# Substitutions in a minibinder against biotin carboxyl carrier protein

The target is the biotin carboxyl carrier protein of acetyl-CoA carboxylase from Actinomycetes.

Target sequence: MSDVRCPLPGIFHTRPGPGKEPFVLCGDRIEAGAAIGIVEVMKQFTEIRSDVSGTVVSINVADGGTVLPGAVLIVVEED

Starting binder: DYKNMSKKEKKKEAKRLIKIVAEGSEDEKELLEKIVELALKEDKEEGLEFFDFLIEISGGKYEKELREIREILQ

Structure prediction before any mutation:
């Protein structure tokens, strides 16, 4: 199990835009470098990417949730 | 001078300034309040570092308000 942690304070977005599908869902297979969400702070958006490959086990922050650095965004069962 | 204010008074004054910075965004307001709470109750240095980061990325917008919040928390 590996945690993908938030590197910035901000507002977590699970989707790239309104009406779009989420970056990831539980059960999804992802590769290292895959975008898993966006953190917005002061009208600036930073894409968060997984540093590991594997299967998404949980998504720990709801869309629109506020996060601080170190917060676990998703949990991945590493390959 | 904010040194003589209680934690409750500091939080109230910071919230006033947060309303200005957040511009009606409830999510931004919640974020800023969470950082203030961190600074007042858990880790002052970490909270100040987060406000330093916010000042940096603001590009000058709301810099006065953000610095005033930082001063309240010191």

Every structure and binding outcome here comes from computation, not from experiment.

## The rim and the contacts around target M42 and P9

What does E to K at binder position 46 do, given that E46, on helix 3, has no steady target contact?

Result: The variant is predicted to bind better than the start and becomes the current lead. K46 makes no steady contact either, though binder K34 gains packing on target T66. The contacts do not clearly explain the gain.

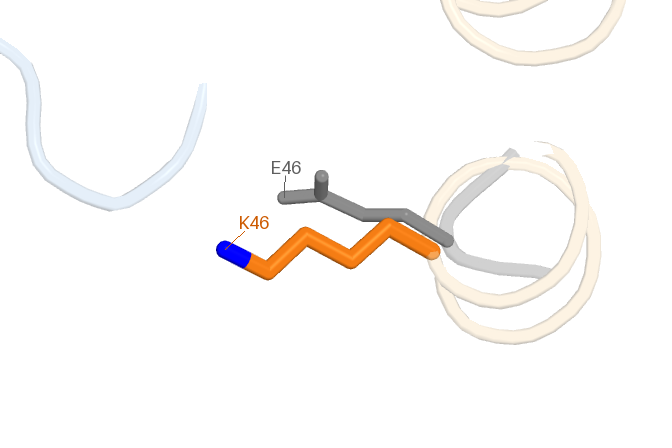
E to K at position 46, old side chain gray and new orange; target residues, blue in other close-ups, are too distant to appear. Throughout, dashed lines are the polar contacts of just the one model drawn; only those that persist from model to model count as bonds in the text.

Binder L66, on helix 4, grazes target M42. How does L to N at position 66 fare?

Result: It is inferior by the score and is dropped. N66 has no steady contact, and target T66 loses both its packing with binder L31 and its backbone hydrogen bond with binder K34, suggesting a shift in how the binder sits.

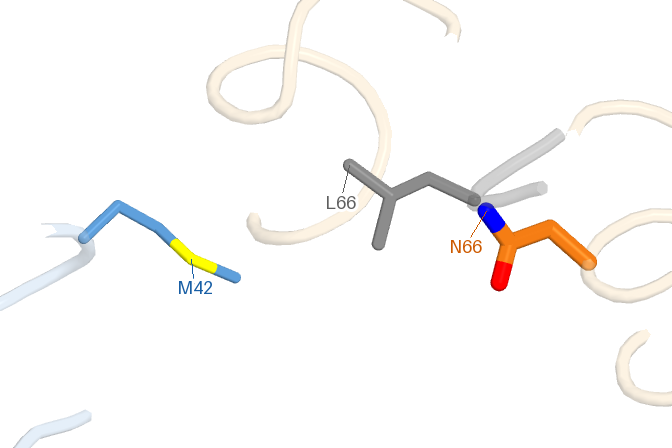
L to N at position 66, with target M42.

Binder L31, on helix 2, rests against target P9, G10 and T66. What follows from L to G at position 31?

Result: Predicted binding is far worse, and no reliable bound arrangement emerges. Glycine removes the side chain covering this patch and may also loosen the helix.

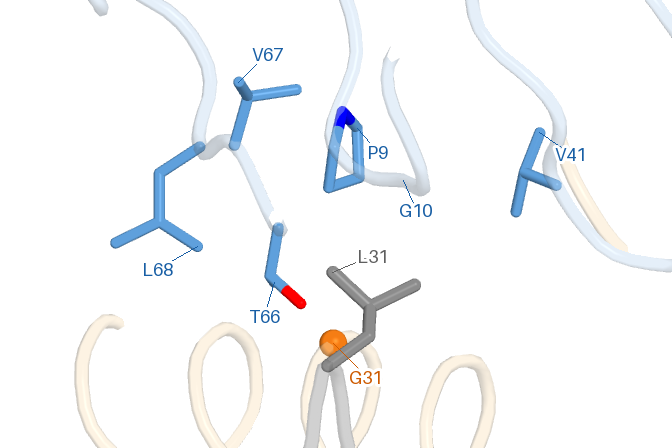
L to G at position 31, with target P9, G10 and T66.

Binder L54, on helix 3, lightly brushes target V41 and M42. What does L to A at position 54 do?

Result: The substitution is predicted to weaken binding greatly, leaving the binder's placement uncertain. Such light contact hardly explains this; leucine may also support the binder's own core.

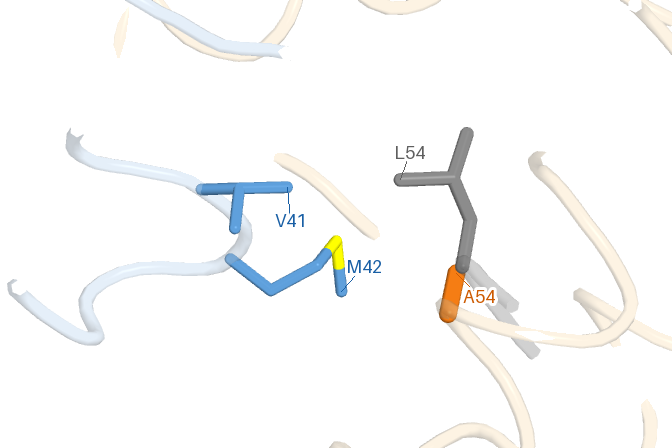
L to A at position 54, with target V41 and M42.

## Helices 2 and 3 across the target's strands and loops

Binder D27, on helix 2, lies against target I11. How does D to F at position 27 compare?

Result: It is far inferior by the score, with no dependable model of the complex. A rigid aromatic ring may be too bulky here.

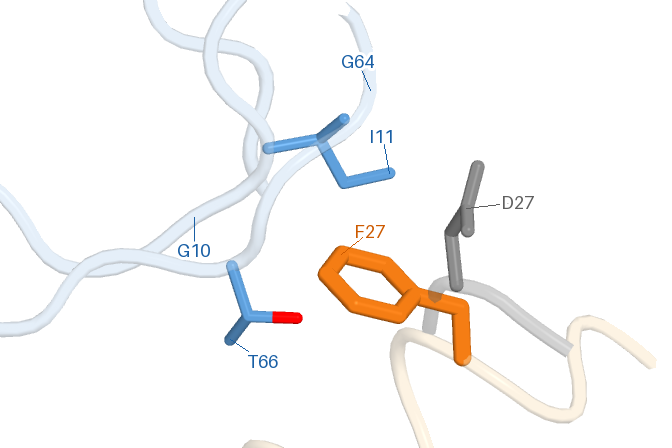
D to F at position 27, with target I11, G64 and T66.

Binder F50, on helix 3, contacts target L68 and P69. What happens with F to Q at position 50?

Result: Predicted binding strengthens, and Q50 joins K46 in the current lead. Q50 keeps only the P69 contact, while binder L54, S58 and L66 now press on target M42. Removing the ring may let the binder settle toward that methionine.

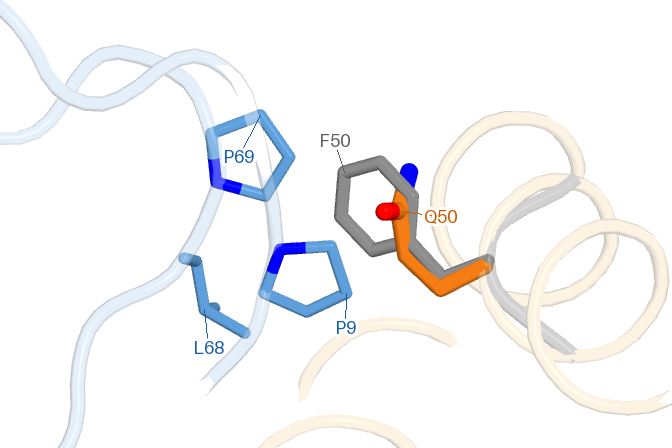
F to Q at position 50, with target P9, L68 and P69.

Binder L31 covers target P9, G10 and T66, and binder F53 covers target L8 and P9. What do L to H at position 31 and F to E at position 53 do together?

Result: The pair is predicted to bind far worse and cannot be placed reliably. Polar groups probably suit this largely nonpolar patch poorly, though the two effects cannot be separated.

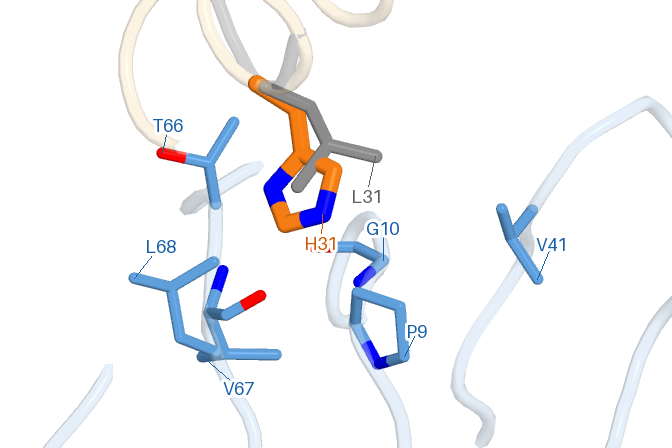
L to H at position 31, overlaid on the earlier design's pose, with target P9, G10 and T66.

With binder L31 on that same patch and binder L66 against target M42, how does L to R at position 31 plus L to F at position 66 fare?

Result: The variant is far inferior by the score and has no convincing bound structure. Burying arginine's charge is a plausible cause, but F66 may contribute.

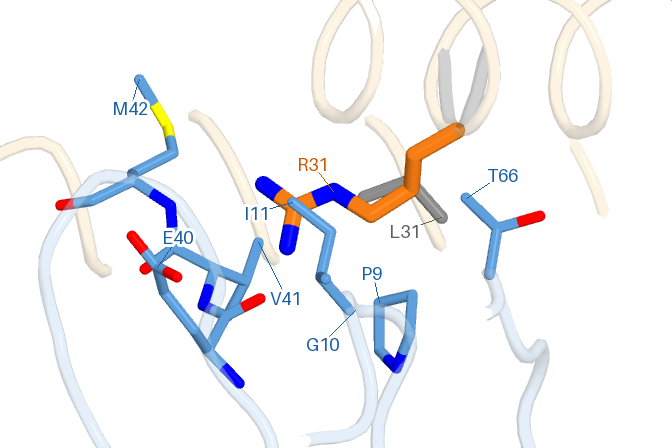
L to R at position 31, overlaid on the earlier design's pose, with target P9, G10, E40 and T66.

Binder I57, on helix 3, touches target V41 and M42, and its backbone hydrogen-bonds to target Q44. What does I to V at position 57 do?

Result: Predicted binding is about level, so the current lead keeps I57. V57 touches only M42. Binder V21 gains target M42 and binder F53 gains target V41, while binder L54, S58 and L66 leave M42. These shifts may cancel out.

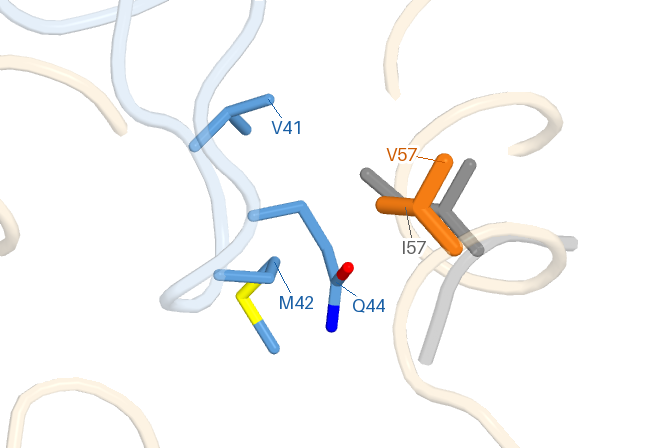
I to V at position 57, with target V41, M42 and Q44.

Binder K41 has no steady target contact, and binder Q50 meets target P69. What follows from K to T at position 41 with Q to K at position 50?

Result: Binding is predicted to weaken sharply, and the complex becomes uncertain. A charge beside the target's prolines may be costly, but neither substitution is tested alone.

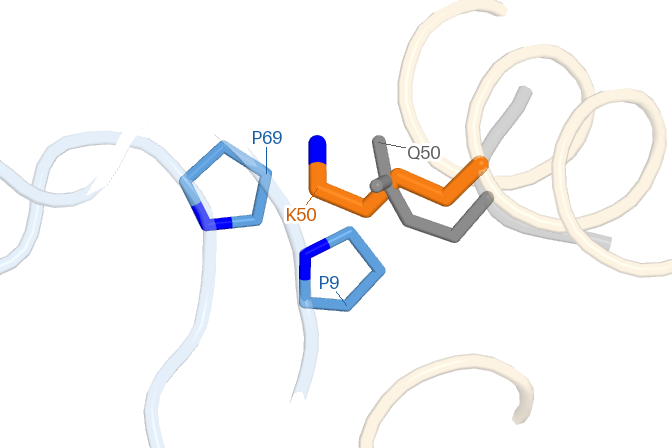
Q to K at position 50, with target P9 and P69.

What does L to K at position 31 do by itself, replacing the leucine over target P9, G10 and T66?

Result: This variant is predicted to bind far worse, with no trustworthy placement. Lysine's flexible, charged chain probably cannot reproduce leucine's compact nonpolar fit.

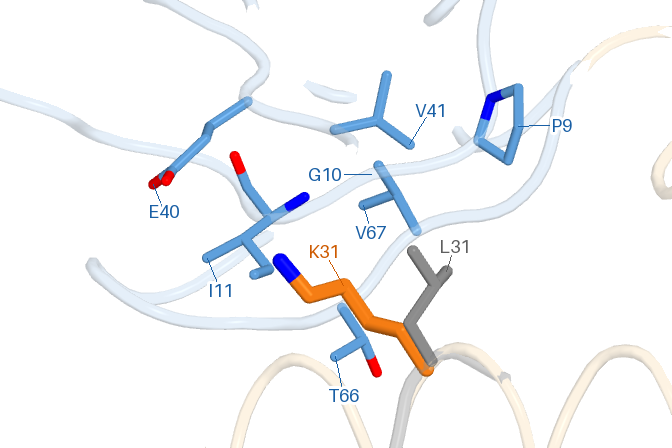
L to K at position 31, overlaid on the earlier design's pose, with target P9, G10 and T66.

Binder D27 still contacts target I11. How does D to I at position 27 compare?

Result: It is inferior by the score. I27 contacts target M42 instead, and binder L38 reaches target L68, suggesting that the binder has moved into a less favorable position.

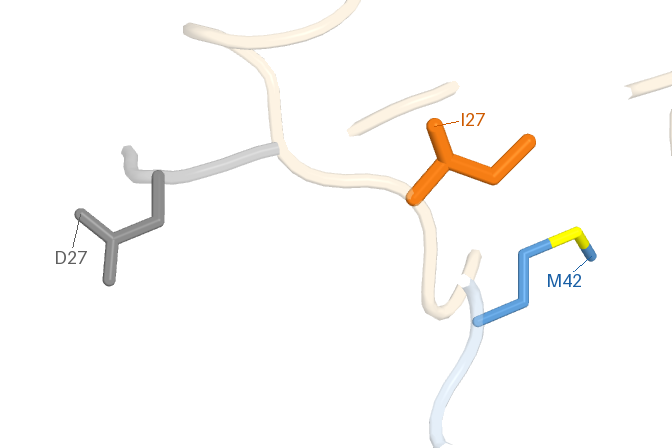
D to I at position 27, with the old binder overlaid on the new pose and target M42 drawn.

Binder F53, on helix 3, lies over target L8 and P9. What happens with F to L at position 53?

Result: Predicted binding is much worse. L53 only skims those residues, and binder I57 trades its backbone hydrogen bond to target Q44 for simple packing. Leucine seems to lack the ring's reach and breadth.

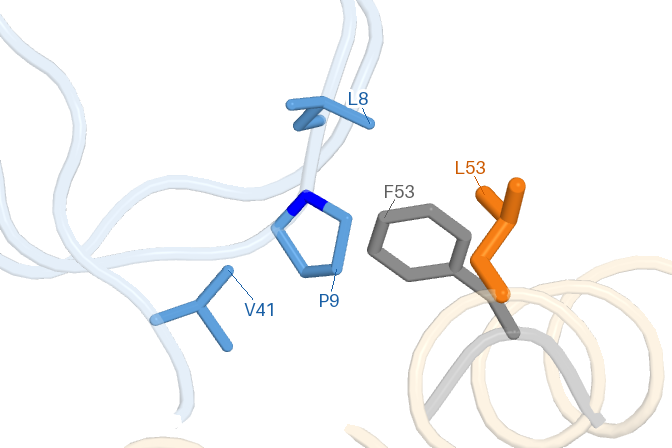
F to L at position 53, with target L8, P9 and V41.

How does L to M at position 31 fare, where leucine meets target P9, G10 and T66?

Result: It is far inferior by the score. M31 touches the same residues, so the contacts do not explain the loss. Leucine's branched shape and lower flexibility may matter.

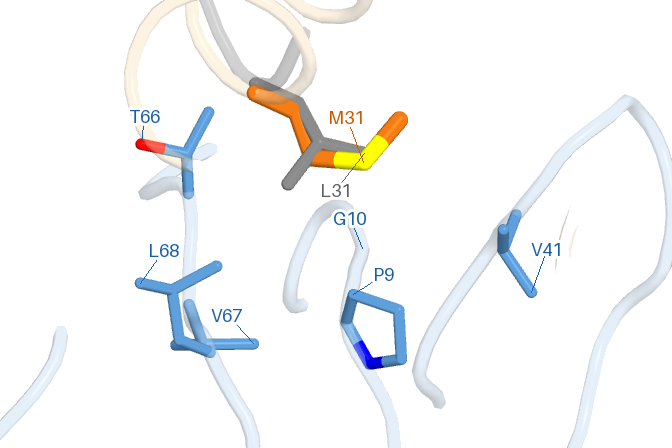
L to M at position 31, with target P9, G10 and T66.

## The flanks near target P69 and G64, and the outer surface

Binder K46 now grazes target P69, and binder L66 rests on target M42. What do K to M at position 46 and L to W at position 66 do?

Result: Together they are predicted to weaken binding greatly. M46 has no steady contact, W66 stays on M42, and binder I57 loses its backbone hydrogen bond to target Q44. Tryptophan's bulk, the lost lysine or both could be responsible.

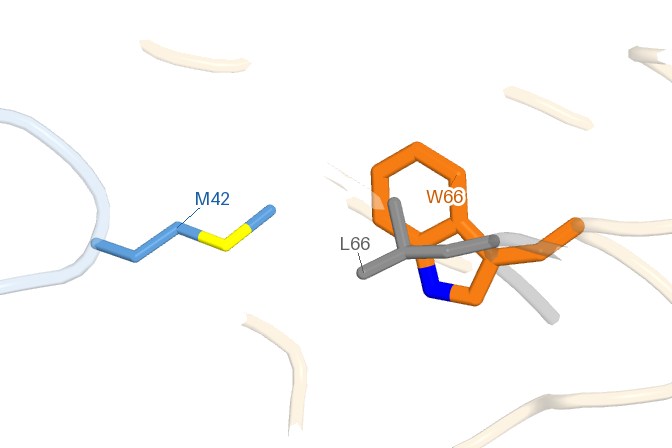
L to W at position 66, with target M42.

Binder D27 touches target I11, and binder Q50 touches target P69. What follows from D to K at position 27 with Q to L at position 50?

Result: The variant is predicted to bind better, and both substitutions enter the current lead. K27 packs against target I11 and G64 and hydrogen-bonds to the G64 backbone, while L50 spans target P9 and P69. Target M42 gains binder V21 but loses binder S58 and L66. Lysine's reach and leucine's nonpolar fit may both help; neither is isolated.

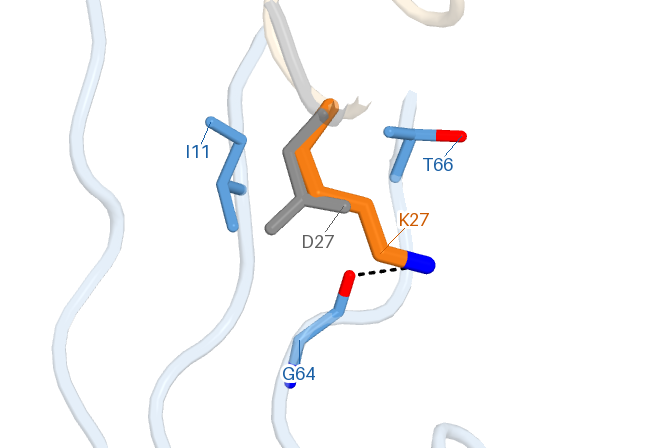
D to K at position 27, with target I11, G64 and T66.

With binder L50 across target P9 and P69, how does L to A at position 50 compare?

Result: It is far inferior by the score. A50 just brushes P9. Binder V21 leaves target M42 and binder K27 stops packing on target G64, although binder L38 gains target L68 and binder L66 regains M42. Alanine is probably too short to bridge the prolines.

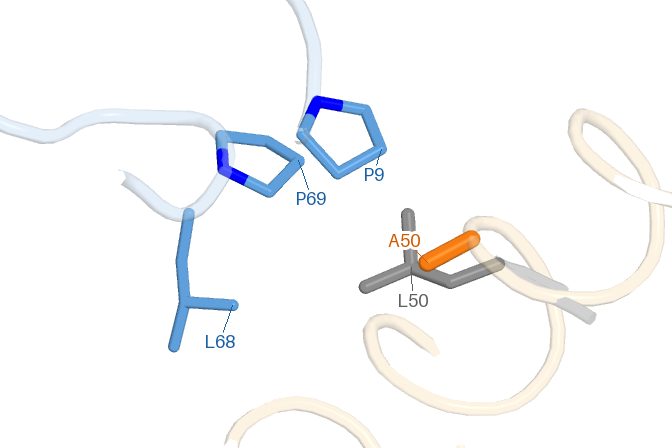
L to A at position 50, with target P9, L68 and P69.

Binder E45, on helix 3, makes no lasting target contact. What does E to K at position 45 do?

Result: Predicted binding is essentially unchanged, and the current lead stands. K45 also stays clear of the target, which probably explains the indifference.

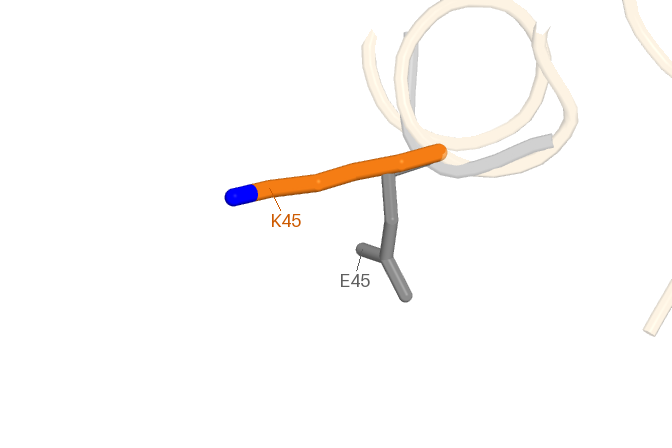
E to K at position 45, with no target residue near enough to draw.

Binder E13, on helix 1, has no steady partner on the target. What happens with E to K at position 13?

Result: The variant is comparable by the score and is not kept. K13 finds no partner either, so its charge likely matters little to the interface.

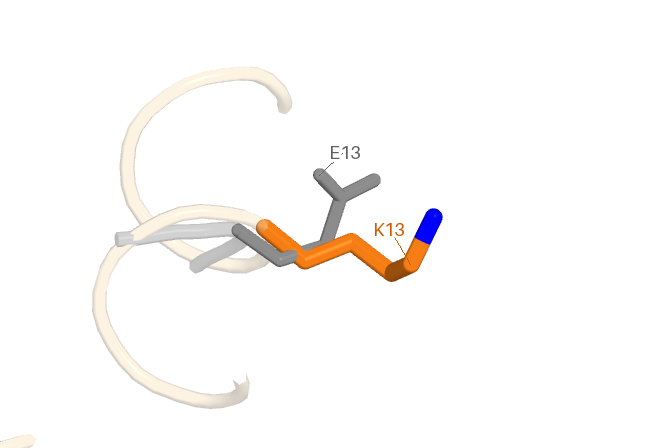
E to K at position 13, with no target residue near enough to draw.

## What this target wants from a binder

The best design carries D to K at position 27, E to K at position 46 and F to L at position 50. It is predicted to bind far better than the start, with a confidently modelled interface.

Final binder: DYKNMSKKEKKKEAKRLIKIVAEGSEKEKELLEKIVELALKEDKEKGLELFDFLIEISGGKYEKELREIREILQ

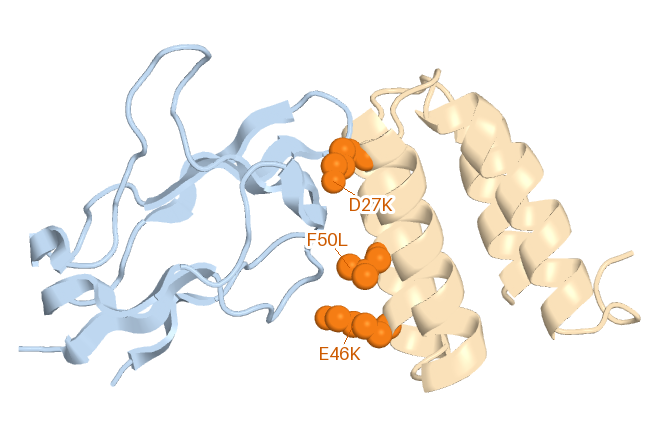
The final complex, with the target pale blue, the binder pale orange and side chains that differ from the start as orange spheres.

The predictions favor a closely fitted nonpolar center around target P9. Binder position 31 calls for leucine, with even methionine faring badly, and position 53 prefers phenylalanine to leucine. Position 50 suits a medium, uncharged side chain: glutamine outperforms phenylalanine, and leucine far outperforms alanine. Around target V41 and M42, the predictions favor binder L54 and either isoleucine or valine at 57, with leucine preferred to asparagine at 66. Binder V21 adds packing on M42.

Hydrogen bonds border this center. Binder K27, favored together with L50, reaches the backbone of target G64; binder E30 and K34 bond to target T66; and the backbone of binder I57 bonds to target Q44. Binder E28 bonds to the backbone of target M42, despite the like charge of target E40 nearby. Binder positions 21, 28, 30 and 34 are never varied, so their preferences remain open.

The predictions argue against shrinking binder positions 31, 53 or 54, cutting 50 down to alanine, putting charge into the nonpolar center, or placing phenylalanine or isoleucine at 27. Outside the main contacts, they favor lysine over glutamate at 46 but are indifferent to the same substitution at 13 and 45.